# Side-chain requirements of a minibinder against a RhuM family protein

The site on this Virulence RhuM family protein from Bacteroidota posed a problem of mixed chemistry. Aromatic and aliphatic side chains lay among charged and amide groups, spread over helices, loops and strands, and any polar group covered by a binder would give up its hydrogen bonds to water.

Target sequence: MEQNEKIVIYQTADGQTRIDVKLENDTVWLSQSQMAELFQTDRTSILKHIKNIYKSSELEENATCAIFAQVRSEGKRTIRRNIPYYNLDVIISVGYRVNSLRGTQFRIWANQVLNARRSYADDSREPHGRDGHDGQGYCQSH

Starting three-helix binder: MSEQEREQLIGFIMGLLPILIKKGLIKEPNKTSEEIEKILESKSDEELMKIMFEFLKILSSLPNQ

The two are predicted to dock like this:
């Protein structure tokens, strides 16, 4: 059952389609390294794209980046690291800047997401409002 | 989506699958790559979009480095 869930891809479920594309609007957060794997490019290129996104004010860093603490065991001690993660808006914008096959393929999905947002959500507003102080301890603490 | 766009999206999903398995984020399927691709080819556009989103959510789990 659970394995079928992941592979499911096959799902069959019946998907009542359009399910919850917005399960939790911040359910997708990727680090620079994860984006590099996603797009099959190096992390330095990902970082460059993110810097340009923020320099151009395409997206606001406080609203789209969060710092997550990771605890790791390195040999005999554990180490805590604060790593920045970026939300779906940044991931999509990076996808439009990457020159790789994965980027090209990703943009097909991203276009459908953006079109669906236009059809199902308010035009210009994300459900993920930025007026509150939620998550402020993430990027702000860095 | 056009058929070419579907093929590209299916290719992206197929390329992401081994990454998720190698990172231990999903269990290795007991189907071959060819079987999985045929399953994806049978899905609707909306199902493919959902599968892709689910793979992104899985990738966004915070794996140990």
């Amino acid at each position: 059952m659970e394995q079928n869930e992941k592979i499911v891809i096959y799902q069959t479920a019946d998907g009542q389609t359009r399910i919850d594309v917005k399960l939790e609007n911040d359910t997708v957060w990727l680090s620079q390294s994860q984006m590099a794997e996603l797009f099959q490019t190096d992390r330095t290129s990902i970082l460059k794209h993110i810097k340009n996104i923020y320099k151009s004010s395409e997206l606001e860093e406080n609203a789209t980046c969060a710092i997550f603490a990771q605890v790791r065991s390195e040999g005999k001690r554990t180490i805590r690291r604060n790593i920045p993660y970026y939300n779906l808006d940044v991931i999509i914008s990076v996808g439009y800047r990457v020159n790789s096959l994965r980027g090209t393929q990703f943009r097909i999905w991203a276009n459908q997401v953006l079109n669906a947002r236009r059809s199902y959500a308010d035009d210009s507003r994300e459900p993920h409002g930025r007026d509150g102080h939620d998550g402020q301890g993430y990027c702000q603490s860095h | 989506m056009s058929e070419q766009e579907r093929e590209q999206l299916i290719g992206f999903i197929m390329g992401l699958l081994p990454i998720l398995i190698k990172k231990g984020l999903i269990k290795e399927p007991n189907k071959t790559s060819e079987e999985i691709e045929k399953i994806l080819e049978s899905k609707s556009d909306e199902e493919l979009m959902k599968i892709m989103f689910e793979f992104l959510k899985i990738l966004s789990s915070l794996p140990n480095q």

All structures and outcomes were computed rather than measured, each effect coming from a comparison of predicted interfaces. Each step altered the working design, meaning the best variant so far, and was judged against it. Substitutions were carried forward only where stated.

## Helix 1 and the C-terminal region

Step 1 changed phenylalanine 12 to aspartate and leucine 16 to glutamate in helix 1, and proline 63 to histidine in the tail. Phe12 had rested against target Leu38, Arg102, Gln105 and Phe106, and Leu16 against target Leu38, while Pro63 had grazed target Gln70. Adding these substitutions was predicted to make binding far weaker. No reliable complex emerged, plausibly because two carboxylates now faced a largely nonpolar patch.

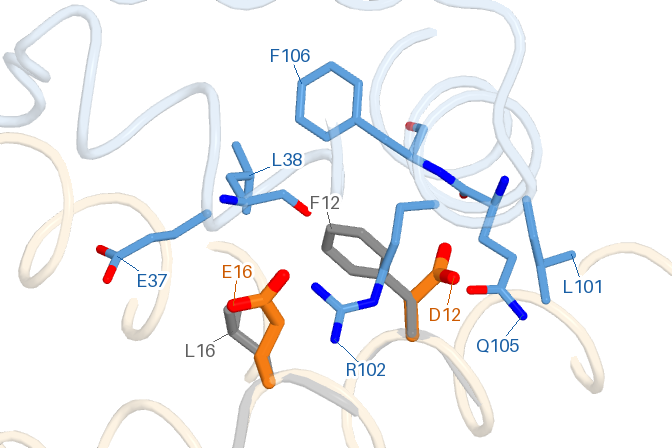
Phenylalanine 12 to aspartate and leucine 16 to glutamate near target Leu38, Arg102 and Phe106, with old side chains gray, new ones orange and target residues blue. These views use one predicted model apiece and draw its polar contacts as dashes; the text goes by what most predictions agree on, which may be fewer bonds.

Step 2 changed leucine 62, a tail residue lying against target Phe68 and Tyr85, to glutamate. The binder with Glu62 was a stronger predicted hit and became the working design. The carboxylate formed a hydrogen bond with target Gln34, which apparently outweighed both the lost aromatic contacts and the nearby negative charge of target Glu37. Binder Leu59 also traded packing on target Leu38 for Gln34.

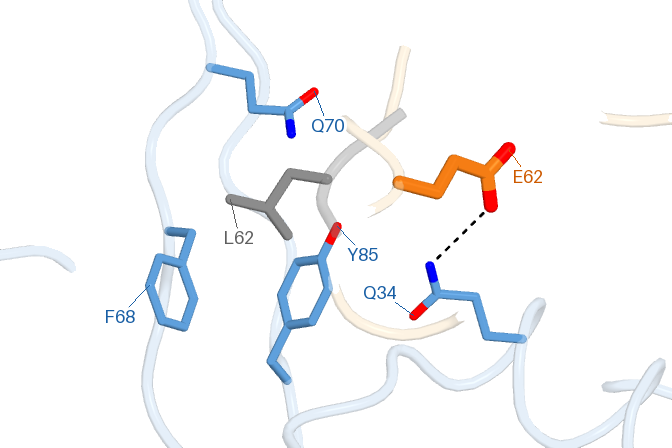
Leucine 62 to glutamate, with target Gln34, Phe68, Gln70 and Tyr85.

Step 3 changed lysine 50 to arginine, glutamate 54 to valine and isoleucine 58 to phenylalanine, all in helix 3. Lys50 had lacked a steady partner, whereas Glu54 had touched target Ile19 and Ile58 target Tyr10. Where these substitutions were made, modelled affinity fell. Val54 met target Val21 and Arg50 brushed it, but Phe58 found no lasting contact, suggesting that the new packing did not repay the old.

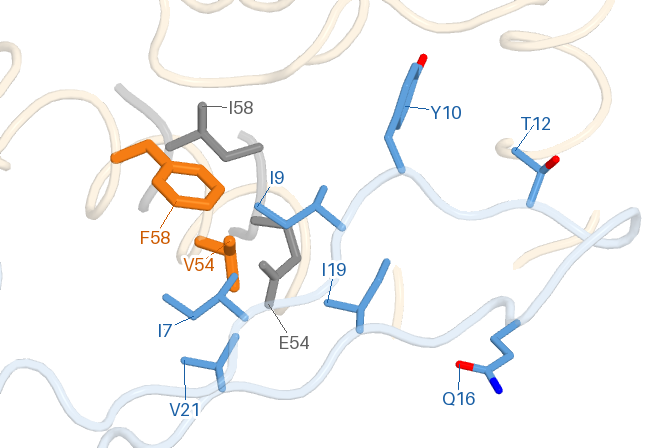
Glutamate 54 to valine and isoleucine 58 to phenylalanine, with target Tyr10, Ile19 and Val21.

## Contacts with the target helices

Step 4 changed glutamate 5, which lay in helix 1 against target Ile108, to lysine. This variant was expected to bind far more weakly than the working design. It could not be placed with confidence. The charge reversal may have been unfavorable beside a target helix bearing several arginines, although the original contact alone did not explain so large an effect.

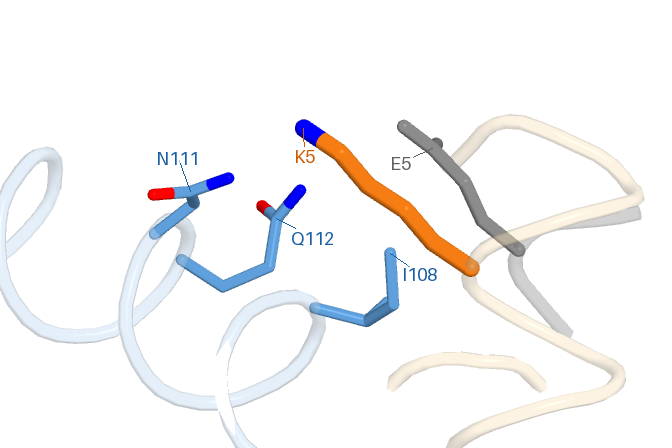
Glutamate 5 to lysine, with target Ile108, Asn111 and Gln112.

Step 5 changed methionine 49 to tyrosine and lysine 50 to valine in helix 3. Met49 had contacted target Trp109, Gln112 and Val113, with a backbone hydrogen bond to Trp109, while Lys50 had no regular partner. Adding the pair was predicted to tighten binding, and both were carried forward. Tyr49 kept these interactions except that with Val113, and Val50 grazed target Tyr10. The binder shifted, gaining contacts that included a backbone hydrogen bond between its Phe12 and target Arg102, while its Met1, Leu9 and Leu59 lost some packing. The benefit may have come from this reseating.

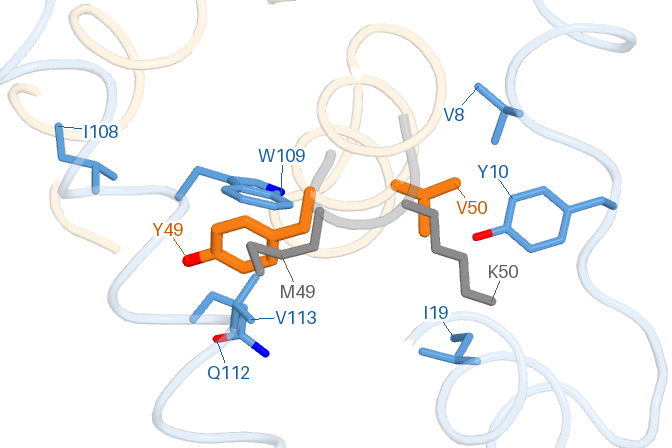
Methionine 49 to tyrosine and lysine 50 to valine, with target Tyr10, Trp109, Gln112 and Val113.

Step 6 changed glycine 11 to glutamine and leucine 16 to alanine in helix 1, and leucine 59 to asparagine in helix 3. Gly11 had skimmed target Arg102 and Gln105, Leu16 had met target Leu38, and Leu59 had covered target Leu30 while making a backbone hydrogen bond to Gln34. The resulting binder was a far weaker predicted hit. It had no dependable placement, possibly because removing both leucines stripped away nonpolar packing.

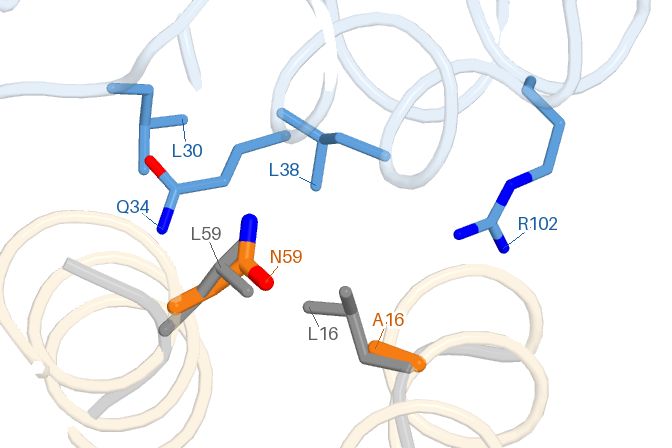
Leucine 59 to asparagine and leucine 16 to alanine, with target Leu30, Gln34 and Leu38.

Step 7 changed lysine 23 in helix 1 to arginine, and tyrosine 49 to leucine. Lys23 had formed a salt bridge with target Glu37, and Tyr49 had lain against target Trp109 and Gln112. With these substitutions, computed affinity dropped. Both new residues kept the same partners, but the binder moved: its Gly15 replaced Phe12 in bonding to target Arg102, and its Glu62 lost the hydrogen bond to target Gln34. The cost therefore seemed indirect and could not be assigned to either substitution.

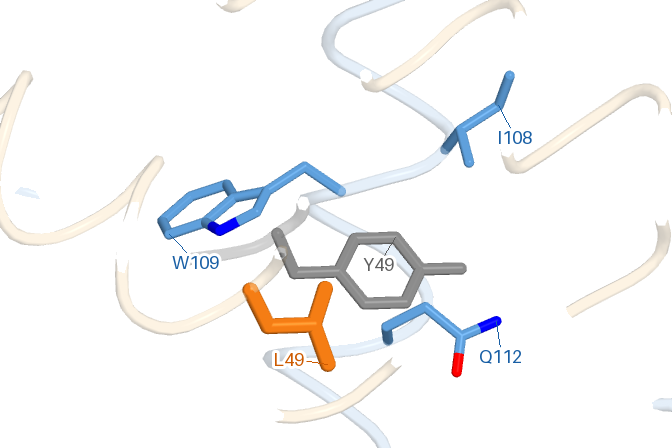
Tyrosine 49 to leucine, with target Ile108, Trp109 and Gln112.

## Helix 3 and the target loops

Step 8 changed isoleucine 19 to glutamate in helix 1, serine 60 to leucine in helix 3 and glutamate 62 to threonine in the tail. Ile19 had lightly touched target Glu37 and Arg102. Ser60 had sat against target Val28 and hydrogen-bonded to the Trp29 backbone, and Glu62 had bonded to target Gln34. The variant was expected to show much weaker binding. No trustworthy complex was obtained, perhaps partly because leucine was bulkier than serine and lacked its hydroxyl.

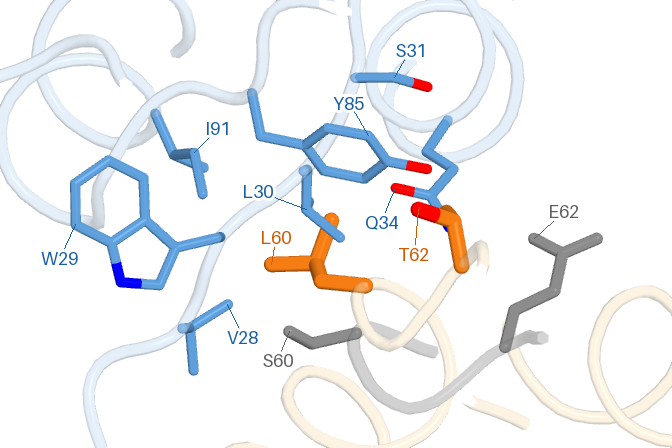
Serine 60 to leucine and glutamate 62 to threonine, with target Val28, Trp29 and Gln34.

Step 9 changed valine 50, in marginal contact with target Tyr10, back to lysine. This was predicted to make little difference to binding, and the working design kept valine. Lys50 made no persistent contact, and its neutrality pointed to Tyr49 as the source of the gain in step 5.

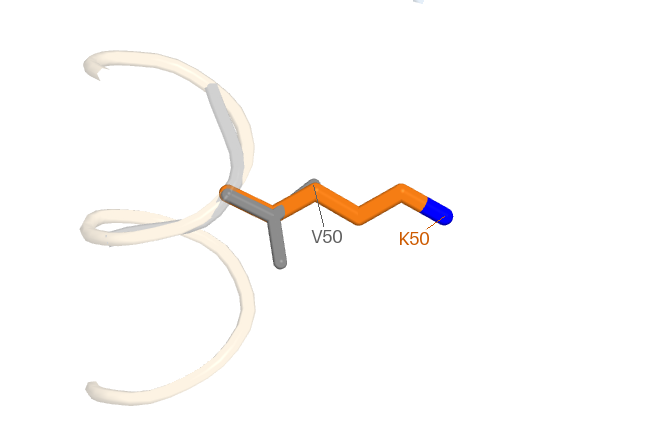
Valine 50 to lysine, with no target residue near enough to be drawn.

Step 10 changed the N-terminal methionine 1 to arginine and, in helix 3, phenylalanine 53 to leucine and glutamate 54 to lysine. Met1 had touched target Ile108, and Phe53 had nestled among target Lys22, Leu23, Val28 and Trp109, while Glu54 had no stable partner in this design. The binder with all three was a much weaker computed hit. Its position was unresolved, and either the lost ring or the added positive charge could have contributed.

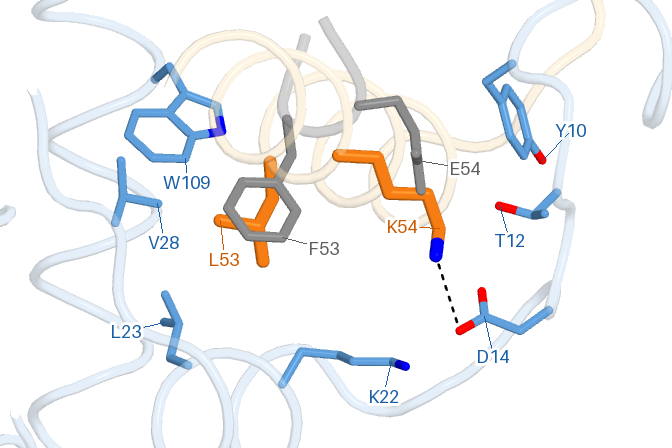
Phenylalanine 53 to leucine and glutamate 54 to lysine, with target Lys22, Leu23, Val28 and Trp109.

## The loop before helix 3

Step 11 changed lysine 43, a loop residue without consistent target contact, to arginine. Where this substitution was made, predicted affinity fell sharply. Arg43 also lacked a partner, but the binder shifted. It lost the hydrogen bonds from its Gln8 and Phe12 to target Gln105 and Arg102, while its Leu9 reached target Trp109 and its Tyr49 bonded to target Gln112. The contacts did not reveal why so conservative a change had this effect.

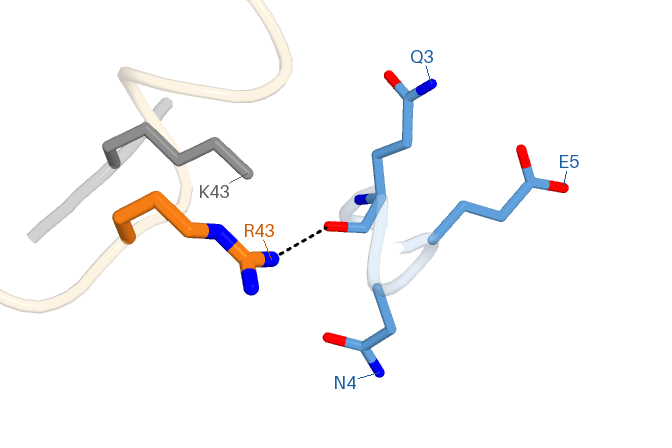
Lysine 43 to arginine, with target Gln3, Asn4 and Glu5.

## The surface around target Phe106 and Trp109

Step 12 changed phenylalanine 12 to glutamine and phenylalanine 53 to glutamate. The first ring had lain against target Leu38, Arg102, Gln105 and Phe106, and the second against target Lys22, Leu23, Val28 and Trp109. The variant was expected to bind far less well than the working design. It adopted no convincing orientation, probably because polar groups were poor replacements for rings covering nonpolar surface.

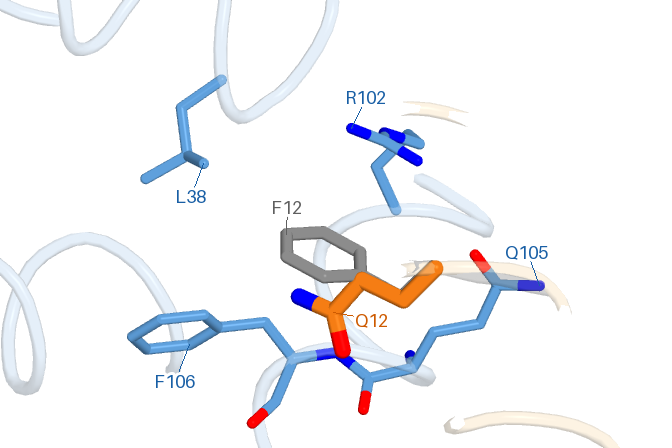
Phenylalanine 12 to glutamine, with target Leu38, Arg102, Gln105 and Phe106.

Step 13 combined phenylalanine 12 to glutamine with tyrosine 49 to lysine. Phe12 had occupied the patch just described, and Tyr49 had contacted target Trp109 and Gln112. Adding these was predicted to weaken binding greatly. No reliable complex resulted, as with every variant lacking Phe12. This implicated the ring, although it was never replaced alone.

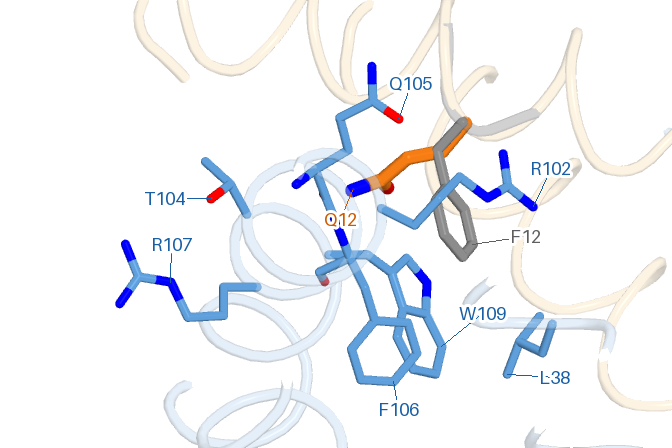
Phenylalanine 12 to glutamine, with target Leu38, Arg102, Phe106 and Trp109.

Step 14 changed valine 50 to lysine and methionine 52 to isoleucine in helix 3, and asparagine 64 to threonine in the tail. Val50 had brushed target Tyr10, Met52 had touched target Phe106 and Trp109, and Asn64 had met target Gln70 and Tyr85, hydrogen-bonding to the latter. This binder was a stronger predicted hit and became the working design.

Lys50 had no steady contact, Ile52 retained only Trp109, and Thr64 kept its packing without the hydrogen bond. Elsewhere, binder Phe12 lost its bond to target Arg102, but binder Leu9 gained target Ile108 and Trp109, and binder Leu25 paired backbone to backbone with target Ala13. Improved overall fit was the likely reason, and step 9 suggested that it arose from Ile52, Thr64 or both.

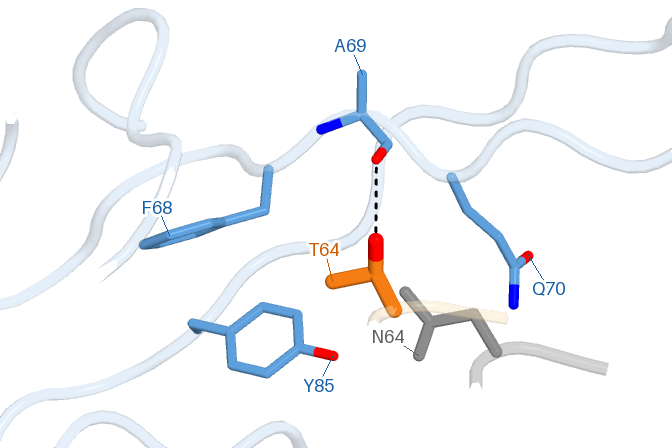
Asparagine 64 to threonine, with target Phe68, Gln70 and Tyr85.

## The target loop around Val28

Step 15 changed lysine 23 to glycine, isoleucine 39 to threonine and leucine 56 to phenylalanine, one in each helix. Lys23 had paired with target Glu37, Ile39 had contacted target Ile7 and Ile9, and Leu56 had sat among target Val28, Leu38 and Trp109. With these substitutions, modelled affinity dropped steeply. The binder could not be confidently positioned. Crowding by Phe56, the missing salt bridge and reduced nonpolar contact from helix 2 were all possible causes.

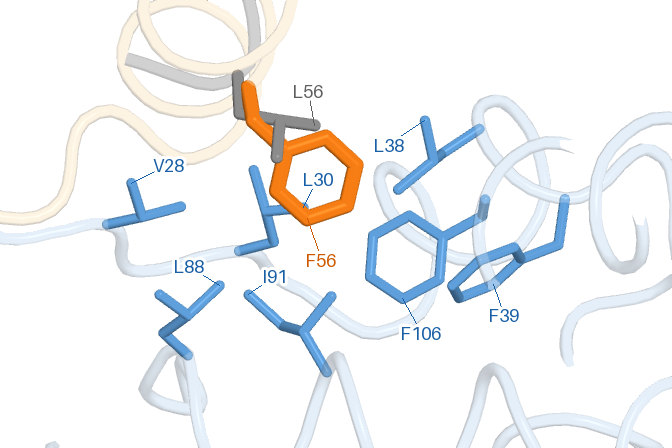
Leucine 56 to phenylalanine, with target Val28, Leu30, Leu38 and Phe106.

Step 16 changed glutamate 5 to tyrosine, glutamate 54 to arginine and serine 60 to tyrosine. Glu5 had touched target Ile108, Glu54 target Ile19, and Ser60 target Val28 and the Trp29 backbone. The variant was expected to show far weaker binding. It yielded no dependable complex. As in step 8, a large residue at position 60 may not have fitted, though the loss of two acidic groups could also have mattered.

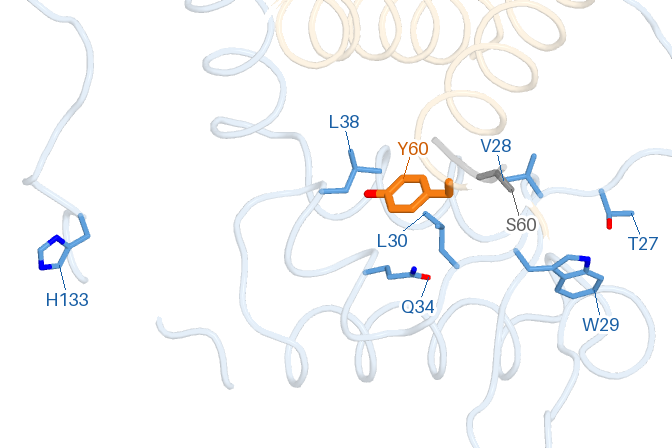
Serine 60 to tyrosine, with target Val28, Trp29, Leu30 and Gln34.

Step 17 changed tyrosine 49 to glutamate and lysine 57 to arginine in helix 3. Tyr49 had packed against and hydrogen-bonded with target Trp109 and Gln112, and Lys57 had formed a salt bridge with target Asp26. Adding the pair was predicted to leave binding about the same, and neither was kept. Glu49 preserved the packing and the backbone bond to Trp109, while Arg57 gave up the salt bridge and lay against target Glu24. Neither the ring nor that bridge appeared essential, unless the two substitutions offset each other.

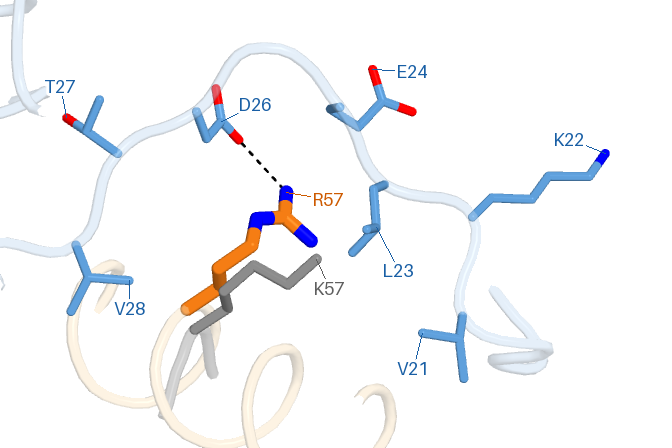
Lysine 57 to arginine, with target Glu24, Asp26 and Val28.

## The interface as a whole

The best design came from step 14 and was predicted to bind far better than the start, with a confidently modelled interface. It differed from the start by Tyr49, Ile52, Glu62 and Thr64, position 50 having returned to lysine.

Its sequence: MSEQEREQLIGFIMGLLPILIKKGLIKEPNKTSEEIEKILESKSDEELYKIIFEFLKILSSEPTQ

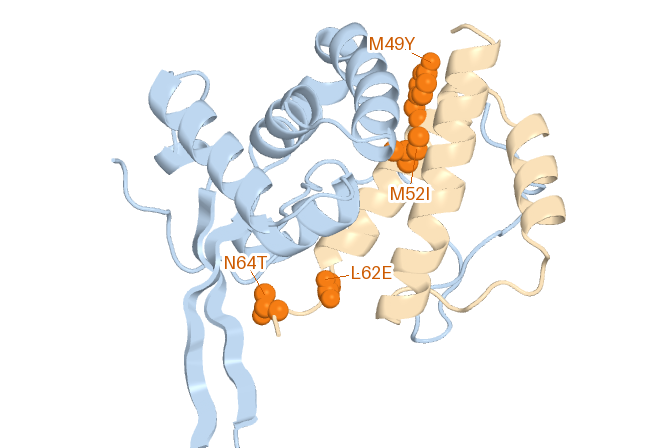
The whole final complex, with the target pale blue, the binder pale orange and side chains that differ from the start as orange spheres.

The predictions favored a nonpolar binder face, with aromatic rings at positions 12 and 53 and aliphatic residues at 9, 16, 52, 56 and 59, covering target Val28, Leu30, Leu38, Phe106 and Trp109. Around it they favored glutamate at binder position 5, a small hydrogen-bonding residue at 60 for the target Trp29 backbone, and glutamate at 62 for target Gln34. Tyrosine was preferred to methionine at binder position 49, although glutamate was tolerated there alongside Arg57, and position 50 accepted lysine or valine.

The predictions disfavored lysine at binder position 5 and arginine at 43, each tested alone. On the less direct evidence of combined substitutions, they also argued against bulkier residues at 56 and 60, and against polar or charged groups within the nonpolar face.